Interviewer: The target is a phosphohistidine phosphatase from Nitrosocosmicus, and the site is a patch of helices and loops bearing acidic, basic and hydrophobic side chains. The binder is an antibody Fv.

The target sequence is: MRVNGAENIHKVLLILRHAKSSWKDKKVDDHDRPLNKRGRREAIKMGEHLKKMNILPDTIITSSALRAIETTKYLCRYSGYNNLVEVNFSLHRGGVEAYINALDTVSNDKQKLLIIGHNPDLEELASILINRKIRIPTCTIVQLKLSIENWRSIDLHCNFRSELVDIWRPKKIE

The starting design is: VH: QVQLVQSGAEVKKPGASVKVSCKAFGYTSTRYAMHWVRQAPGQGLEWVGWIYFEVGVTRYAQKFQGRVTMTRDTSISTAYMELSRLRSDDTAVYYCARGYLTDEYGLDSWGQGTMVTVSS VL: DIQMTQSPSSVSASVGDRVTIACQASQYIEDALNWYQQRPGKAPQLLIYKASTLQSGVPSRFSGSGSGTDFTLTINSLQPEDFATYYCQQDFIYPVTFGGGTKLEIK

A model of the two together, with the target as the first chain:
């Protein structure tokens, strides 16, 4: 097995914006807002899609916000993912830098990572990495190929190549 | 009211550098990109680059790579553009303009422009 | 880079006329197309963003249309203050690029 040149060495980053949440209970803090009915259906659909496409991550990092946790739970149940899920509290309101810091902690033996979080931070992160504007509606998965040897190499100055591989939106998949 | 105020006109010799400032008033967020756009006399608009104010990340047009540096100071809401190794065809009005990474609002606020004249 | 081609490069028109300016992107940009007006000696001002949305304070005689690669700015019933140079600009992918401009002159 030959590992040479930047084009042959890569990590896969999957970015998922949490599914649609409920605003029905105005007394609930933002962090604790649950998914609404549509959000649950779409999270299930995206889990089934990952299983169908045989694209399961090696590890998952999720925001601690309830809507992200619930998205993750439905996704894992319906994709068949049963490995580590790390909850990271900084992803809820920590900005783009919180996502970079989370990626920096990932073991280099993990080749495919799913990170679940919030806009605008996810759209900003993806836009910086791929050098273009990208819209990430709720429950959308963006697949990036990063020409890096280890997760610590990821940064916002992008001294590495990033490629947009695919975008899966719940309204557009079947 | 959002307003961008730029530093005054500059006259420079070839080979020198110029640093133009752009101070933002009325902004409550650092989640914006400050763009720099220049216009040579009688010519169209030419994008130089941007700096994302929140984190200081930059993108430059290829033509300016190696000659331009964009920075910002969040404590005084000010962005800077420095252009080095000036030549006569760098003579232009340099504008700062606010945009966003994720929102599609265009460049919705412009500075008044800074005339930079490069002559021997 | 995405090349933006404006046509015409100039147009002569009278007050009250309807004018249409075209802008073509060298590749698909969805609706990430903005229009600017620049009066002589002034900074550009945003007229329209996202292909068709009027910026606050812009008169309703201005309209934008299009998506993908082909876009149009229309000015209905020209006013004296509308004689200026107009630029299209894409913000779909960096670097940001502008069209070459369309100068609107009094006939």

How should we read the comparisons?

Designer: Structures and outcomes alike are computed by comparing predicted interfaces, not measured. HC and LC mark the binder's heavy and light chains, each numbered sequentially. Every mutant is made from the baseline, the best design so far.

Interviewer: Take Y to N at HC position 100, in CDR-H3, where the tyrosine only grazes target K133. Better, worse or a tie?

Designer: Far worse, by prediction, with no reliable pose for the complex. So light a contact doesn't explain that, though the ring may support the loop's shape.

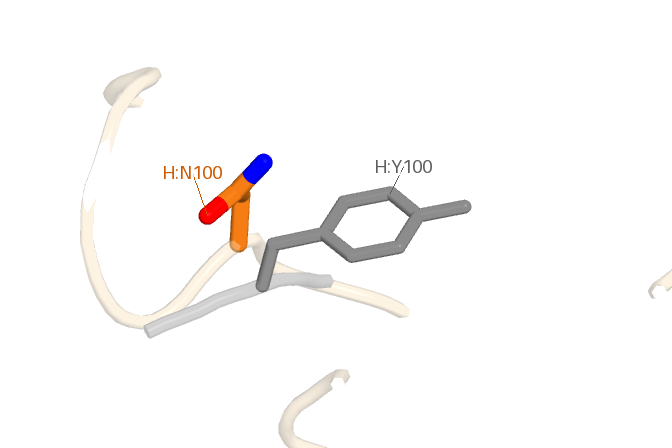
Y to N at HC position 100, with the old side chain gray and the new one orange; target residues, blue in close-ups, are too distant to appear here. The close-ups each come from a single predicted structure, whose polar contacts are dashed; some don't hold up in repeat predictions, and the text doesn't count them.

Interviewer: HC V55, in CDR-H2, rests against target E97 and L156. Would V to L at position 55 hurt the grip?

Designer: No, it is predicted to improve it, and this becomes the baseline. Leucine keeps those contacts and adds target V96, probably because its extra carbon reaches more hydrophobic surface.

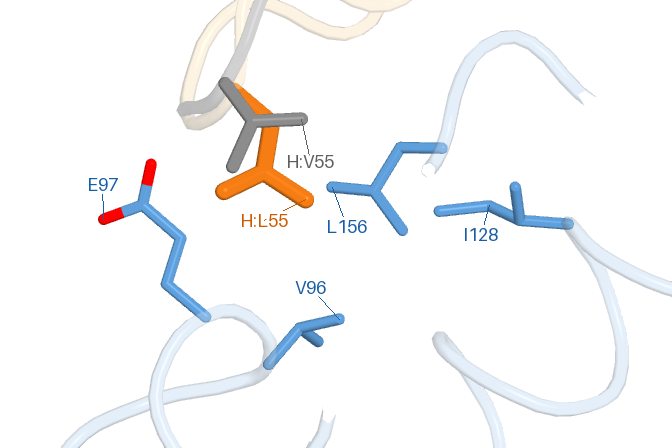
V to L at HC position 55, with target V96, E97, I128 and L156.

Interviewer: HC T102, in CDR-H3, lies against target E123 and E124. With T to S at position 102, does the binder hold on differently?

Designer: Yes, it is expected to hold better, so serine is carried forward. It just brushes target P120, E123 and E124. HC R59 trades its hydrogen bond to target N131 for one to the L156 backbone, the HC L101 backbone bonds to target S127, and HC R31 leaves target P120. Dropping a methyl group may let the loop settle against the helix.

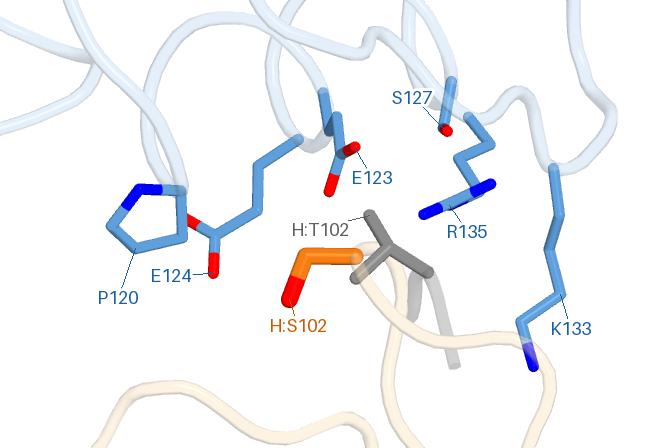
T to S at HC position 102, with target P120, E123, E124 and S127.

Interviewer: HC V57, in CDR-H2, touches target L156 and H157. How does V to I at position 57 stack up?

Designer: Roughly level in predicted binding, so valine stays. Isoleucine adds target I128, and the HC L55 backbone gains a hydrogen bond to target H157, while the LC Y94 backbone loses one to target N131. These changes may cancel.

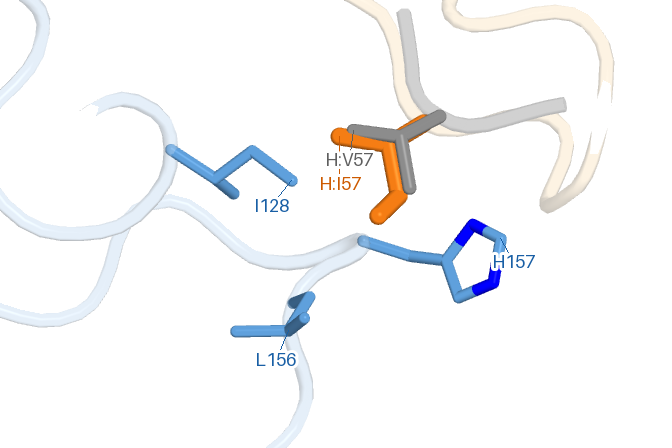
V to I at HC position 57, with target I128, L156 and H157.

Interviewer: HC R31, in CDR-H1, forms salt bridges with target D121 and E124. Gain, loss or no change from R to V at position 31?

Designer: A large predicted loss, leaving no trustworthy pose. Valine presumably lacks the charge and reach to pair with those acids.

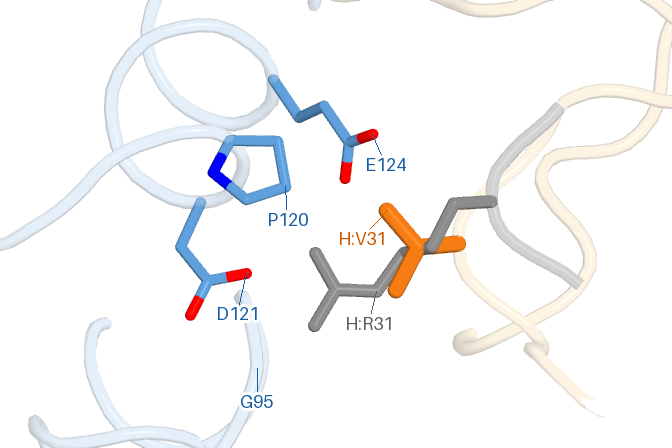
R to V at HC position 31, with target G95, P120, D121 and E124.

Interviewer: HC S102 lightly touches target P120, E123 and E124. How would you tag S to Y at position 102?

Designer: Much worse, as computed. Tyrosine packs against those residues, but the hydrogen bonds that arrived with serine disappear, and the earlier HC R31 and R59 contacts return. Its bulk probably displaces the loop.

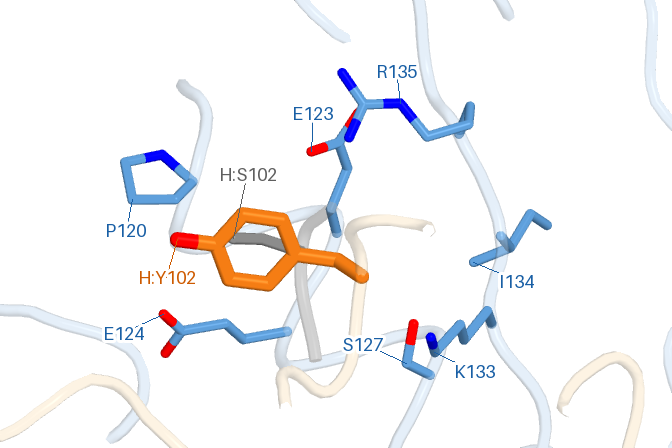
S to Y at HC position 102, with target P120, E123, E124 and R135.

Interviewer: HC E104, in CDR-H3, skims target K133. Would E to D at position 104 weaken the grip?

Designer: No, modelled binding holds steady, and glutamate stays. Aspartate meets target R135 in a salt bridge, whose benefit may be offset by the cost of shedding water.

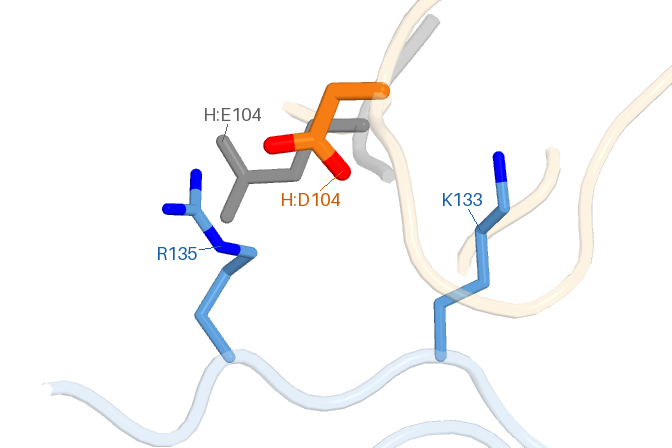
E to D at HC position 104, with target K133 and R135.

Interviewer: HC L101, in CDR-H3, sits against target E124 and I128, its backbone bonded to S127. Does L to H at position 101 change the hold?

Designer: Yes, the predicted hold drops sharply, and no dependable pose emerges. A polar ring probably suits the hydrophobic surface of target I128 poorly.

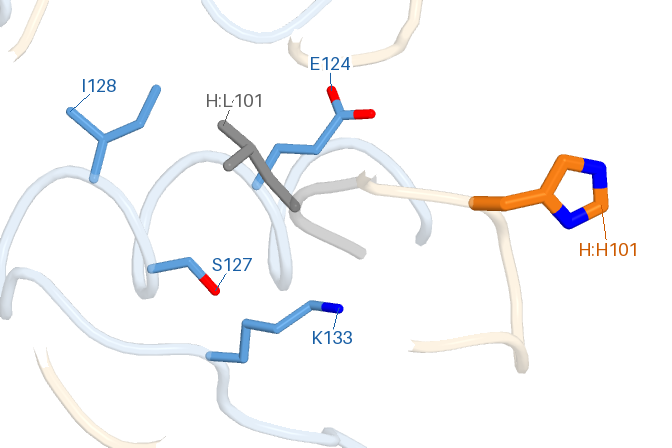
L to H at HC position 101, laid onto the baseline's pose, with target E124, S127, I128 and K133.

Interviewer: HC R59, in CDR-H2, hydrogen-bonds to the target backbone at I128 and L156. Where does R to L at position 59 stand against the baseline?

Designer: Behind it in predicted binding. Leucine touches target N131 but cannot donate those bonds, the likely cause. The HC L55 backbone gains a bond to target H157, and the LC Y94 backbone loses one to target N131.

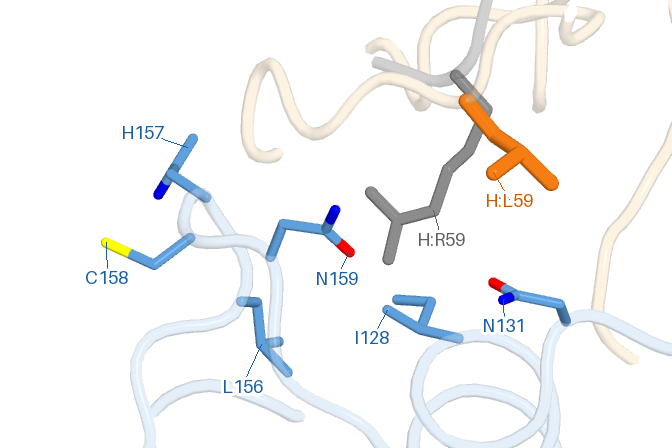
R to L at HC position 59, with target I128, N131, L156 and H157.

Interviewer: Back to HC R31 and its salt bridges with target D121 and E124. Is R to N at position 31 a gain, a loss or neither?

Designer: A heavy computed loss, with the binder's placement uncertain. As with valine, the missing charge and length probably matter, and polarity alone seems insufficient.

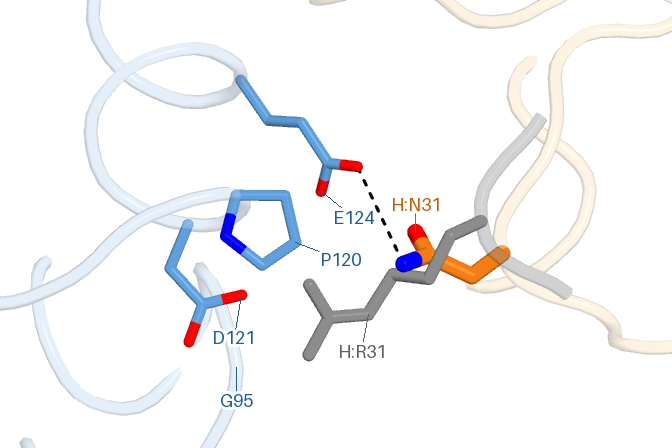
R to N at HC position 31, with target G95, P120, D121 and E124.

Interviewer: Consider L to I at HC position 101, where leucine contacts target E124, S127 and I128. Better, worse or tied?

Designer: A predicted tie, so leucine remains. Isoleucine keeps the packing against target E124 and I128, suggesting that a similar aliphatic shape suffices. The bond to target S127 goes, as does one from the HC Y100 backbone to target K133, while HC R31, R59 and S102 gain contacts with target P120, N131 and E123, respectively.

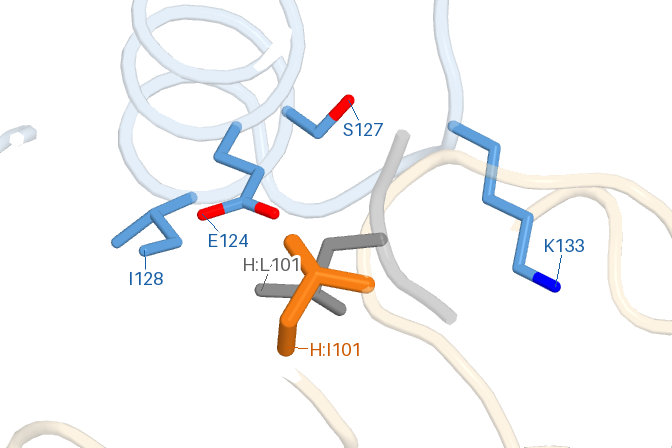
L to I at HC position 101, with target E124, S127, I128 and K133.

Interviewer: Would L to D at HC position 101, replacing that same leucine against target E124 and I128, hurt the grip?

Designer: Yes, it is expected to weaken binding greatly, and there is no credible pose. Aspartate likely sacrifices hydrophobic packing while bringing negative charge beside target E124.

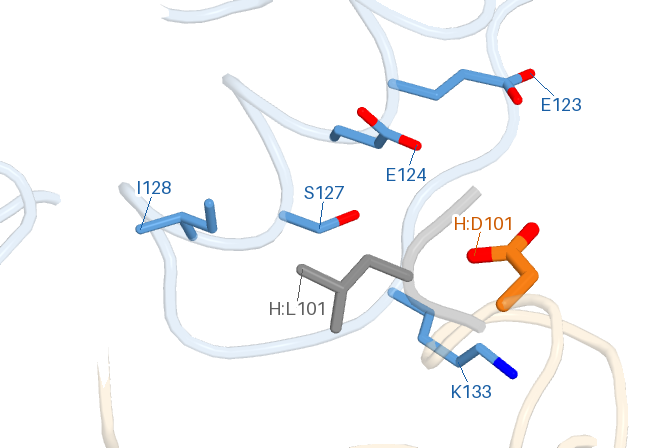
L to D at HC position 101, laid onto the baseline's pose, with target E123, E124, S127 and I128.

Interviewer: With S to M at HC position 102, where serine brushes target P120, E123 and E124, is the hold any different?

Designer: Yes, it is predicted to be far weaker, with no convincing pose. Together with tyrosine and threonine, this suggests little room here.

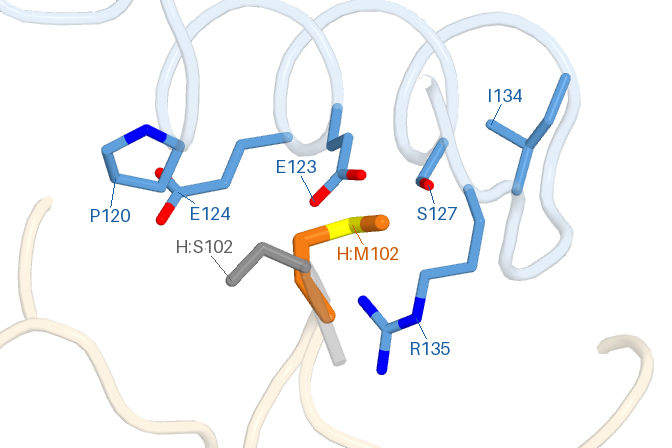
S to M at HC position 102, with target P120, E123, E124 and S127.

Interviewer: LC Y94, in CDR-L3, lies against target N131 and R132 and bonds to N131 through its backbone. How does Y to L at position 94 compare?

Designer: It comes out ahead in predicted binding and becomes the baseline. Leucine keeps the packing and backbone-to-backbone bond with target N131, giving up tyrosine's other contacts. HC R59 regains its bond to target N131, while the HC Y100 backbone loses its bond to target K133. The contacts don't clearly explain the gain, though a smaller side chain may accommodate HC R59.

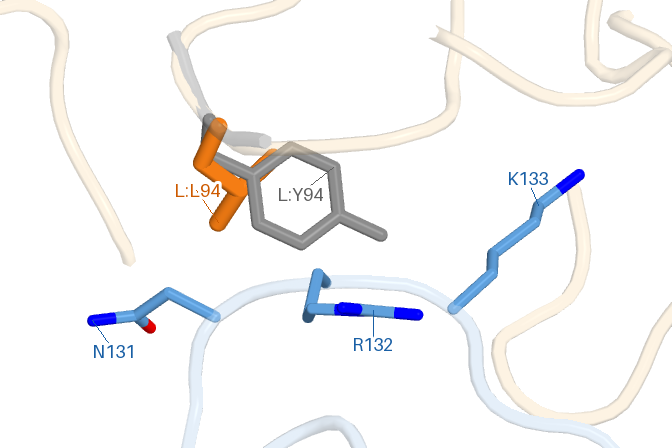
Y to L at LC position 94, with target N131, R132 and K133.

Interviewer: HC R59 now bonds to target N131 and the backbone of I128 and L156. Gain, loss or no change from R to T at position 59?

Designer: A large modelled loss, without a reliable pose. Threonine can hydrogen-bond, but is probably too short to span those partners.

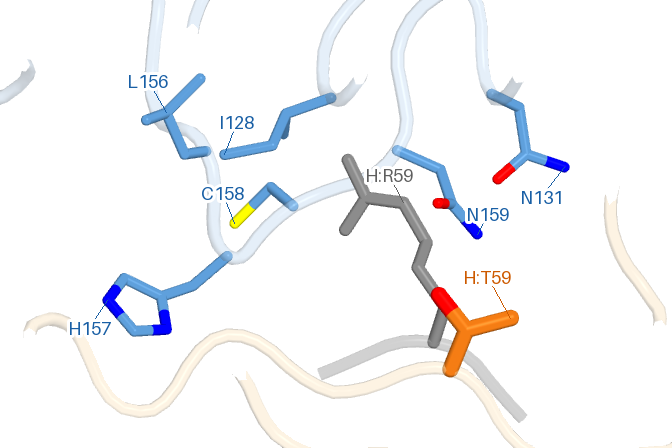
R to T at HC position 59, with target I128, N131, L156 and H157.

Interviewer: HC L101 still rests on target E124 and I128. Is L to W at position 101 better, worse or a tie?

Designer: Worse, by prediction. Tryptophan lies against target S127, N131 and R132 instead, apparently too large for leucine's spot. The HC D103 backbone gains a bond to target K133, but LC E30 loses its salt bridge with target R132.

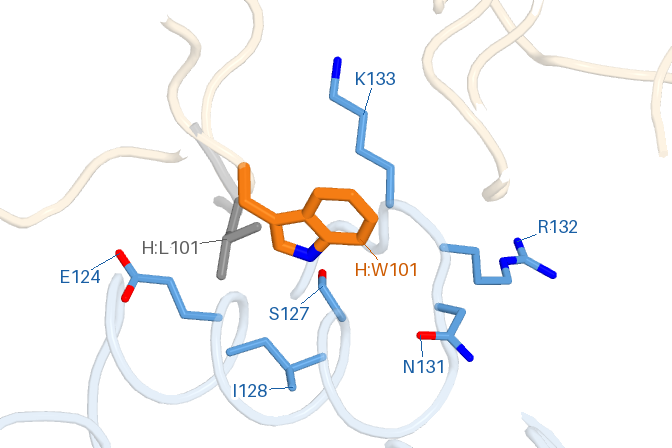
L to W at HC position 101, with target E124, S127, I128, N131 and R132.

Interviewer: Which design is best overall?

Designer: The one with three substitutions: V to L at HC position 55, T to S at HC position 102 and Y to L at LC position 94. Its predicted binding is far better than the start's, and its interface is modelled with confidence.

Its sequence is: VH: QVQLVQSGAEVKKPGASVKVSCKAFGYTSTRYAMHWVRQAPGQGLEWVGWIYFELGVTRYAQKFQGRVTMTRDTSISTAYMELSRLRSDDTAVYYCARGYLSDEYGLDSWGQGTMVTVSS VL: DIQMTQSPSSVSASVGDRVTIACQASQYIEDALNWYQQRPGKAPQLLIYKASTLQSGVPSRFSGSGSGTDFTLTINSLQPEDFATYYCQQDFILPVTFGGGTKLEIK

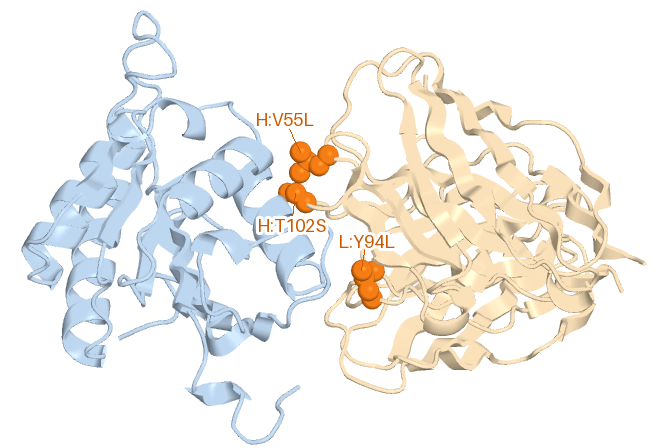
The whole final complex, with the target pale blue, the binder pale orange and side chains that differ from the start as orange spheres.

Interviewer: What does this target want from a binder?

Designer: The predictions favor arginine at HC 31, facing target D121 and E124, and at HC 59, reaching target I128, N131 and L156. They favor aliphatic side chains nearby: leucine at HC 55 against target V96, valine or isoleucine at HC 57 against target L156, and leucine or isoleucine at HC 101 against target I128. HC 102 does best as a small serine, which bonds to target E123 in the final model, and HC 100 does better as tyrosine than as asparagine.

Along the target's loop, they favor LC L94 against N131. LC E30, D91, F92 and I93 engage target R132 and K133, and HC Y52 bonds to target E124, though no mutant tests these positions.

The predictions argue against replacing either arginine, adding bulk at HC 102, or putting polar, acidic or oversized side chains at HC 101.